# Recognizing a charged helical surface on TnpV

A binder for the TnpV protein faced a mixed chemical problem. The site consisted mostly of helices on which methionine, isoleucine and phenylalanine side chains lay among glutamates, lysines and arginines. Covering the nonpolar groups of such a surface risks taking water away from the charges beside them.

Target sequence: MAKFEFEYTEIDGLLYPNIEIDGKAELDSLGKYGRLRLNYLHEQKFGMYRELLLTGKLAEHCMTIEKTAFEMTERVRADYLKAHPMPEYDTMKRIRLSELAQEIADECVLRNLICK

The starting design was a minibinder of 77 residues that presented two helices to this site.

Starting sequence: SDQEEMESIKEMIQRAKRKLADLDGLEQRSKDMKAKTGSKKVKSIYQAFIGVAKRYKAEAQNFKAEAQTRLAALQAQ

The two are predicted to dock like this:
Amino acid sequence: MAKFEFEYTEIDGLLYPNIEIDGKAELDSLGKYGRLRLNYLHEQKFGMYRELLLTGKLAEHCMTIEKTAFEMTERVRADYLKAHPMPEYDTMKRIRLSELAQEIADECVLRNLICK
Amino acid sequence: SDQEEMESIKEMIQRAKRKLADLDGLEQRSKDMKAKTGSKKVKSIYQAFIGVAKRYKAEAQNFKAEAQTRLAALQAQ
């Protein structure tokens, strides 16, 4: 008779059974911000991660965070560039200002949305 | 120096190409996932991602084109 074995995941010395999760395809499709949120929950907010996983809400949560992150990014970038107008005829300065606006927006999103 | 500027511009062009590829992926994944889900709420989220991908692609293409034009001007000096 074949031996039945459970697959387990070890976290902080504890063994948890591996669970088929709802929304795996959605989780696999996450972009940058959604994946950052997923990783943050797993590494820093495991209680919340586990609750969302077991209730089948993890994918929807991360997707909602990703959508909100894009909206916040567009607003923060727009506000920054309004306060720091791009020079019309200096291509490198325009590129650097756009990159800086993105970096500032990324930090804002990380601090105020993803890593809470 | 002009040589340093040219190398910086080449790197920016490569970053823009990678960003465009990532955004094409986001757009296509979002279209595929929108078609697969029966959930109206989830469809709406993927539709938002499609819109974001298109807007960011337009921006990245514009900056890539500007960088390519600047690089060509420097190479012609």

All structures were computed, and the effect of each edit on binding was likewise calculated rather than measured. Each variant was made from, and compared with, the best design so far, called the template.

## 1. F49L

Phe49, on binder helix 2, lay against the target's Met63, Glu66, Lys67 and Phe70. Changing it to leucine was predicted to be very harmful. No reliable binding arrangement emerged, suggesting that a smaller aliphatic group could not replace the broad ring.

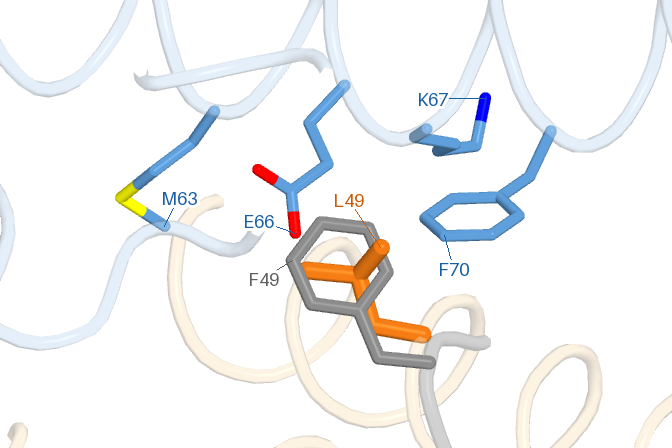
F49L beside target Met63, Glu66, Lys67 and Phe70, with the old side chain gray, the new one orange and target residues blue. In every panel, a dashed line is a polar contact in that particular model; the text goes by what most predictions agree on, which may be fewer bonds.

## 2. F49P and E59I

The same Phe49 became proline, while Glu59 on helix 2, salt-bridged to target Arg77, became isoleucine. The variant ranked far lower and could not be placed with confidence. Loss of the ring, helix distortion by proline and loss of the ion pair could each have contributed.

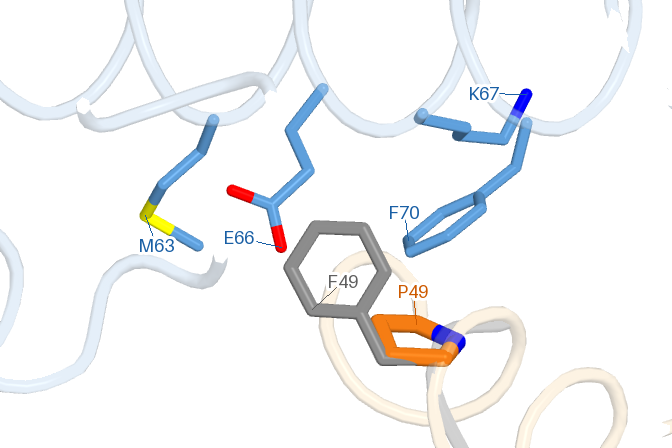
F49P, overlaid on the template's pose, with target Met63, Glu66, Lys67 and Phe70.

## 3. M33E

Glutamate replaced Met33 of helix 1, which rested on target Ala25 and Glu26. Predicted binding was sharply reduced. The model gave no dependable complex, plausibly because a carboxylate had been brought next to the acidic Glu26.

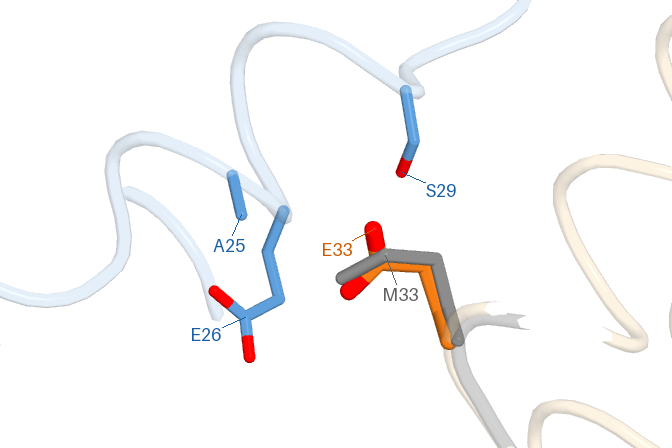
M33E, overlaid on the template's pose, with target Ala25, Glu26 and Ser29.

## 4. F63R

Phe63 of helix 2, in contact with target Met86, Ile95 and Ser98, became arginine. The edit was predicted to destabilize the complex severely. The binder's position became uncertain; a cation was probably ill suited to a largely nonpolar patch adjoining target Arg94.

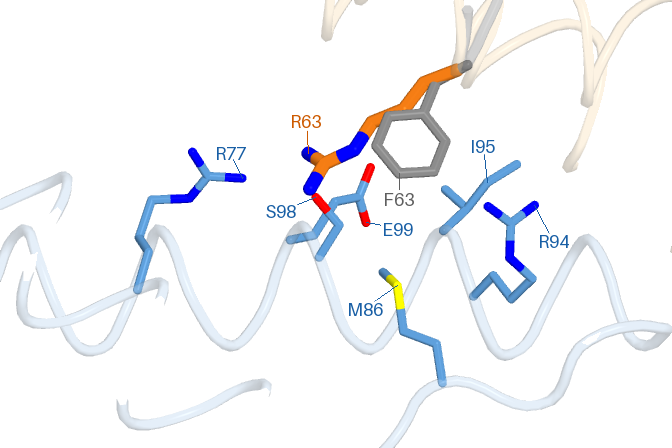
F63R, overlaid on the template's pose, with target Met86, Arg94, Ile95 and Ser98.

## 5. A16Y

Ala16 of helix 1, which had no lasting contact with the target, became tyrosine. This was predicted to boost binding greatly, and the variant became the template. The ring lay on target Ile95 and the side chain hydrogen-bonded to Glu99. Tyrosine apparently filled unused space while suiting both a nonpolar and a charged neighbor.

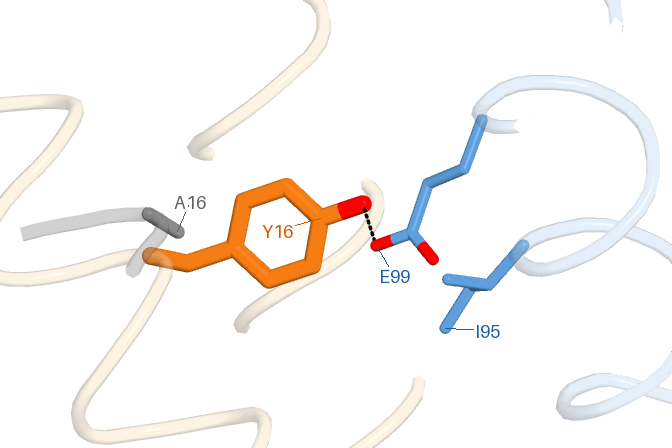
A16Y with target Ile95 and Glu99.

## 6. V42K

Lysine replaced Val42, a helix 2 residue that touched target Met63. The variant ranked higher, and the edit was carried forward. Lys42 kept the Met63 contact and reached target Glu26 to form a salt bridge. Its hydrocarbon stem probably did the work of valine while its tip added a complementary charge.

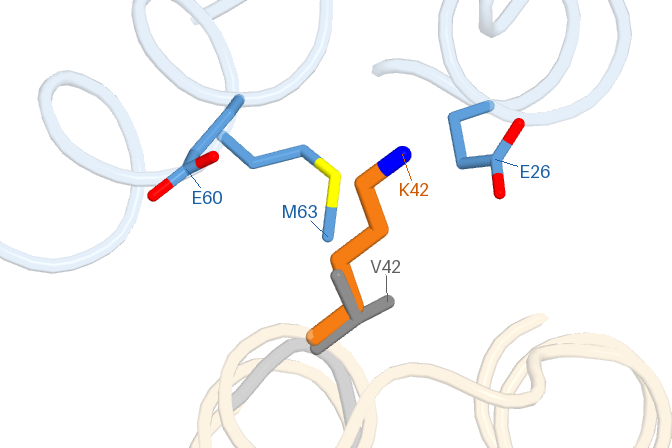
V42K with target Glu26, Glu60 and Met63.

## 7. S8E and L26Y

On helix 1, Ser8, hydrogen-bonded to target Arg96, became glutamate, and Leu26, which only grazed target Phe70, became tyrosine. Predicted binding was improved, and both edits entered the template. Glu8 formed a salt bridge with Arg96 and leaned on target Met92. Tyr26 lay against target Gly31, Glu66 and Phe70, with a hydrogen bond to that glutamate. Either edit, or both, could have supplied the gain.

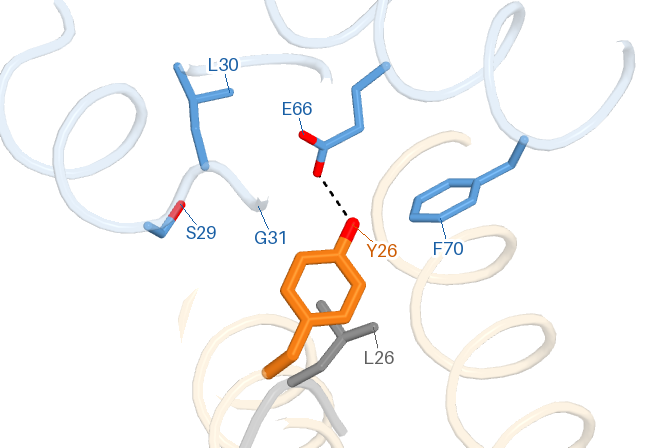
L26Y with target Gly31, Glu66 and Phe70.

## 8. R29N and R55N

Asparagine replaced both Arg29 of helix 1, which touched target Ser29, and Arg55 of helix 2, which paired with target Glu74. The change was predicted to be harmless, and the template was retained. Neither asparagine held a steady contact, although binder Met33 and Tyr56 picked up target Ser29 and Phe70, respectively. The arginines either contributed little or were compensated for.

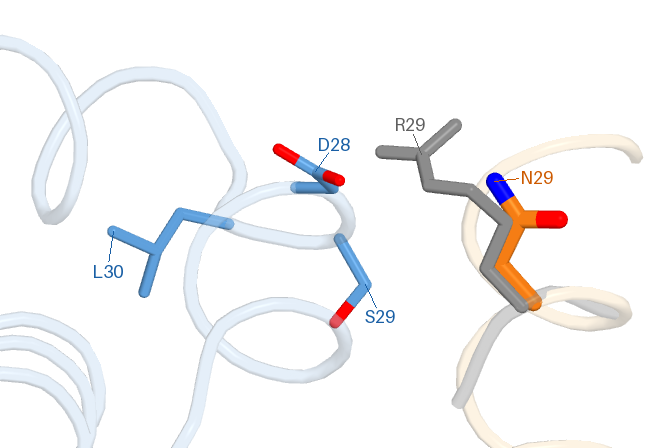
R29N with target Asp28, Ser29 and Leu30.

## 9. I9L and F49Y

Ile9 of helix 1, beside target Met92, became leucine, and Phe49, between target Met63 and Phe70, became tyrosine. Predicted binding was essentially unchanged, so neither edit was kept. Leu9 still met Met92, while Tyr49 preserved the ring's contacts and added a hydrogen bond to the Met63 backbone. Set against F49L, this suggested that the aromatic ring was what mattered.

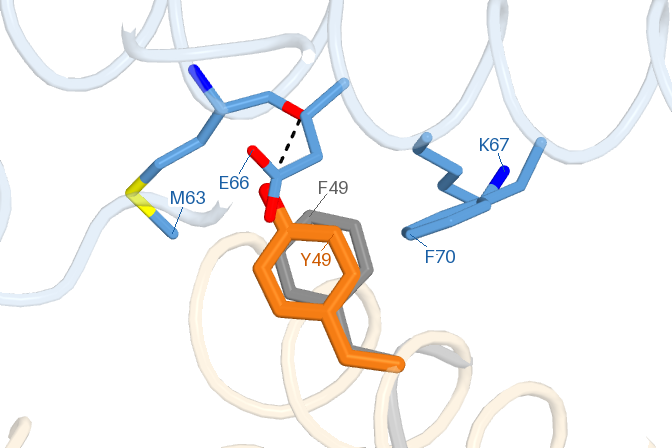
F49Y with target Met63, Glu66, Lys67 and Phe70.

## 10. E5F and E66N

Glu5 of helix 1, resting on target Met92, became phenylalanine. The binder's Glu66, on helix 2, which hydrogen-bonded to target Thr91 and paired with Arg94, became asparagine. Together the edits were predicted to diminish binding greatly. No trustworthy structure remained to show whether the bulky ring, the shorter amide or their combination was responsible.

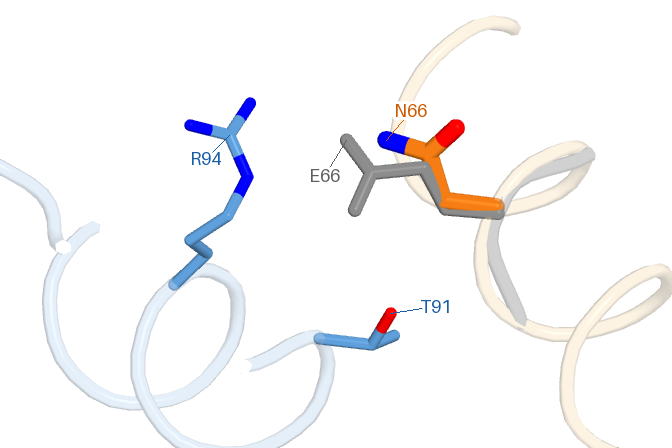
E66N, overlaid on the template's pose, with target Thr91 and Arg94.

## 11. Y56P

Proline replaced Tyr56 of helix 2, which in the template only brushed target Phe70, Thr73, Glu74, Arg77 and Gln102. The variant ranked lower. Pro56 made no stable contact, binder Arg55 approached the like-charged target Arg77, and distant contacts with target Thr91 and Met92 were lost. Such scattered effects were consistent with proline disturbing the helix.

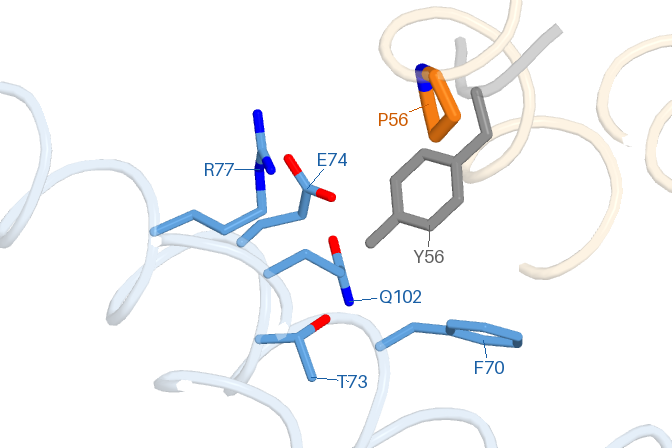
Y56P with target Phe70, Thr73, Glu74, Arg77 and Gln102.

## 12. E5V and F49K

Binder Glu5, next to target Met92, became valine, and Phe49, seated among target Met63, Glu66, Lys67 and Phe70, became lysine. The pair was predicted to be strongly harmful. Val5 lost steady contact with the target, and Lys49 traded the ring's packing for a salt bridge to target Glu66. The earlier variants at position 49 made the missing ring the likelier cause, although valine could have contributed.

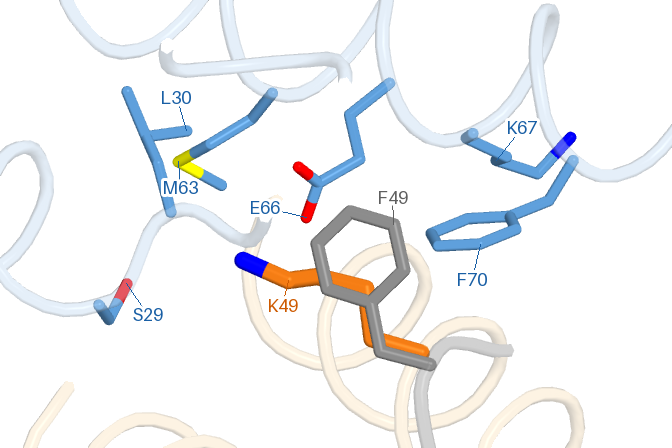
F49K with target Met63, Glu66, Lys67 and Phe70.

## 13. Y46I

Tyr46 of helix 2, lying against target Met63, became isoleucine. Predicted binding was reduced. Ile46 still touched Met63, and the small shifts elsewhere offered no clear explanation. A smaller, β-branched side chain may have fitted the surface or the helix less well.

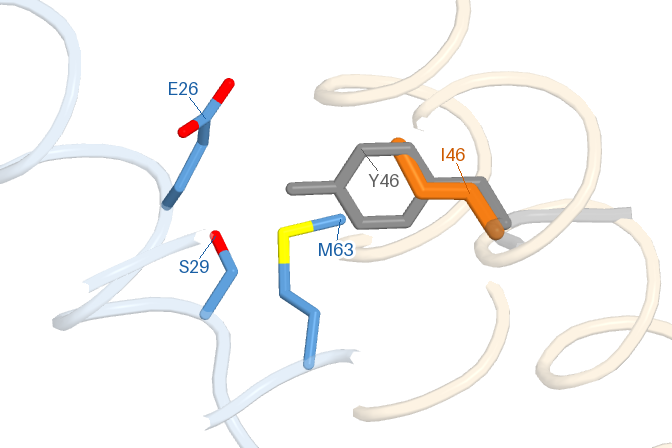
Y46I with target Glu26, Ser29 and Met63.

## 14. K41I

Isoleucine replaced Lys41 of helix 2, the salt-bridge partner of target Glu60. The variant ranked about level with the template and was not adopted. Ile41 scarcely reached Glu60, implying that the ion pair was worth little, as is common where water competes for both charges.

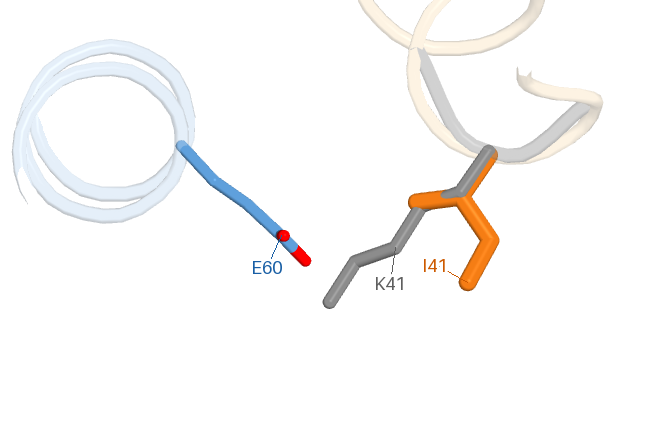
K41I with target Glu60.

## 15. A48D and R55K

On helix 2, Ala48, touching target Lys67, became aspartate, and Arg55, paired with target Glu74, became lysine. The edits were predicted to be neutral, and the template stood. Asp48 formed a salt bridge with Lys67, and Lys55 maintained the one with Glu74. The added attraction may have been offset by desolvation or by aspartate's low helix propensity.

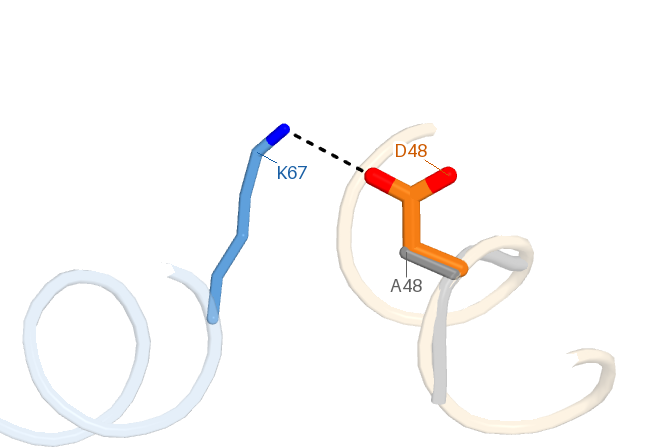
A48D with target Lys67.

## 16. E8D and Y16H

Binder Glu8, which engaged target Met92 and Arg96, became aspartate, and Tyr16, on target Ile95, became histidine. Predicted binding stayed about the same, and neither edit was retained. Asp8 made only glancing contact with Arg96, as did His16 with target Ile95 and Glu99. These thinner contacts did not explain the tolerance, although histidine may have preserved some useful bulk that alanine lacked.

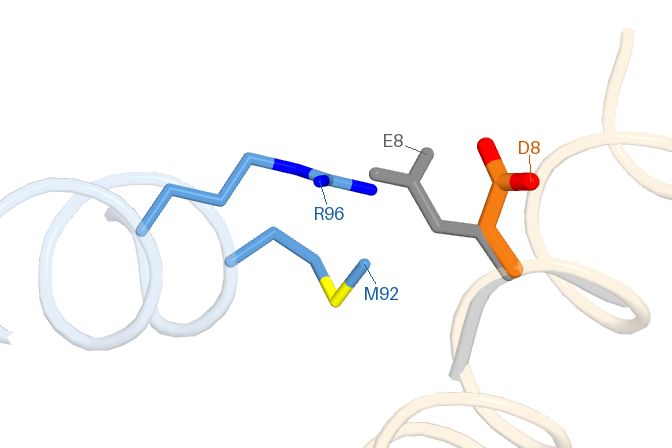
E8D with target Met92 and Arg96.

## 17. E66V

Valine replaced the binder's Glu66, the polar partner of target Thr91 and Arg94. The edit was predicted to be harmless but did not displace the template. Val66 settled against target Thr91 and Ile95, so nonpolar packing may have made up for the lost hydrogen bond and salt bridge.

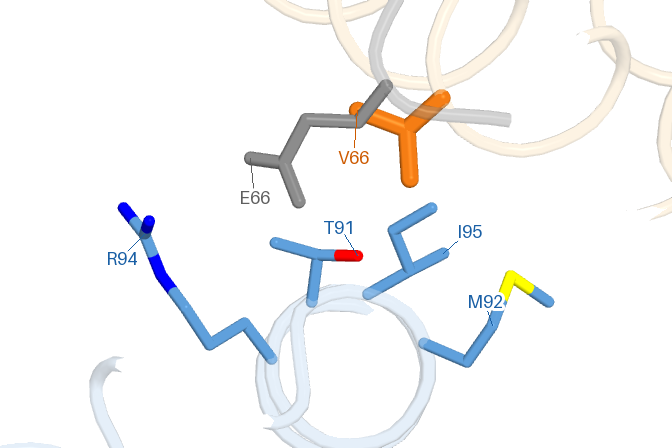
E66V with target Thr91, Met92, Arg94 and Ile95.

## The resulting design

Variant 7 was the best overall. It carried S8E, A16Y, L26Y and V42K, ranked far higher than the starting design and had a confidently predicted interface.

Final sequence: SDQEEMEEIKEMIQRYKRKLADLDGYEQRSKDMKAKTGSKKKKSIYQAFIGVAKRYKAEAQNFKAEAQTRLAALQAQ

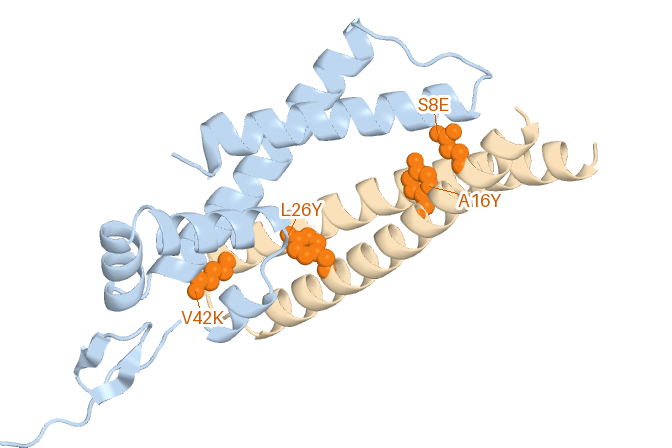
The final complex, with the target pale blue, the binder pale orange and the side chains changed by S8E, A16Y, L26Y and V42K as orange spheres.

## What TnpV wanted from a binder

The predictions favored aromatic side chains over two nonpolar patches. Around target Met63 and Phe70, binder position 49 called for phenylalanine or tyrosine, and position 46 preferred tyrosine to isoleucine. Around target Ile95, phenylalanine at 63 and tyrosine at 16 were favored, with histidine tolerated at 16 in a paired edit.

Beside these patches, predicted gains came with side chains that combined packing and a polar interaction: lysine at binder position 42, and glutamate at 8 together with tyrosine at 26. Salt bridges from binder positions 41, 55 and 66 appeared replaceable.

The predictions argued against removing the ring at 49, placing glutamate at 33 or arginine at 63, and putting proline within helix 2. They also disfavored the combination of E5F and E66N, whose separate effects remained unknown.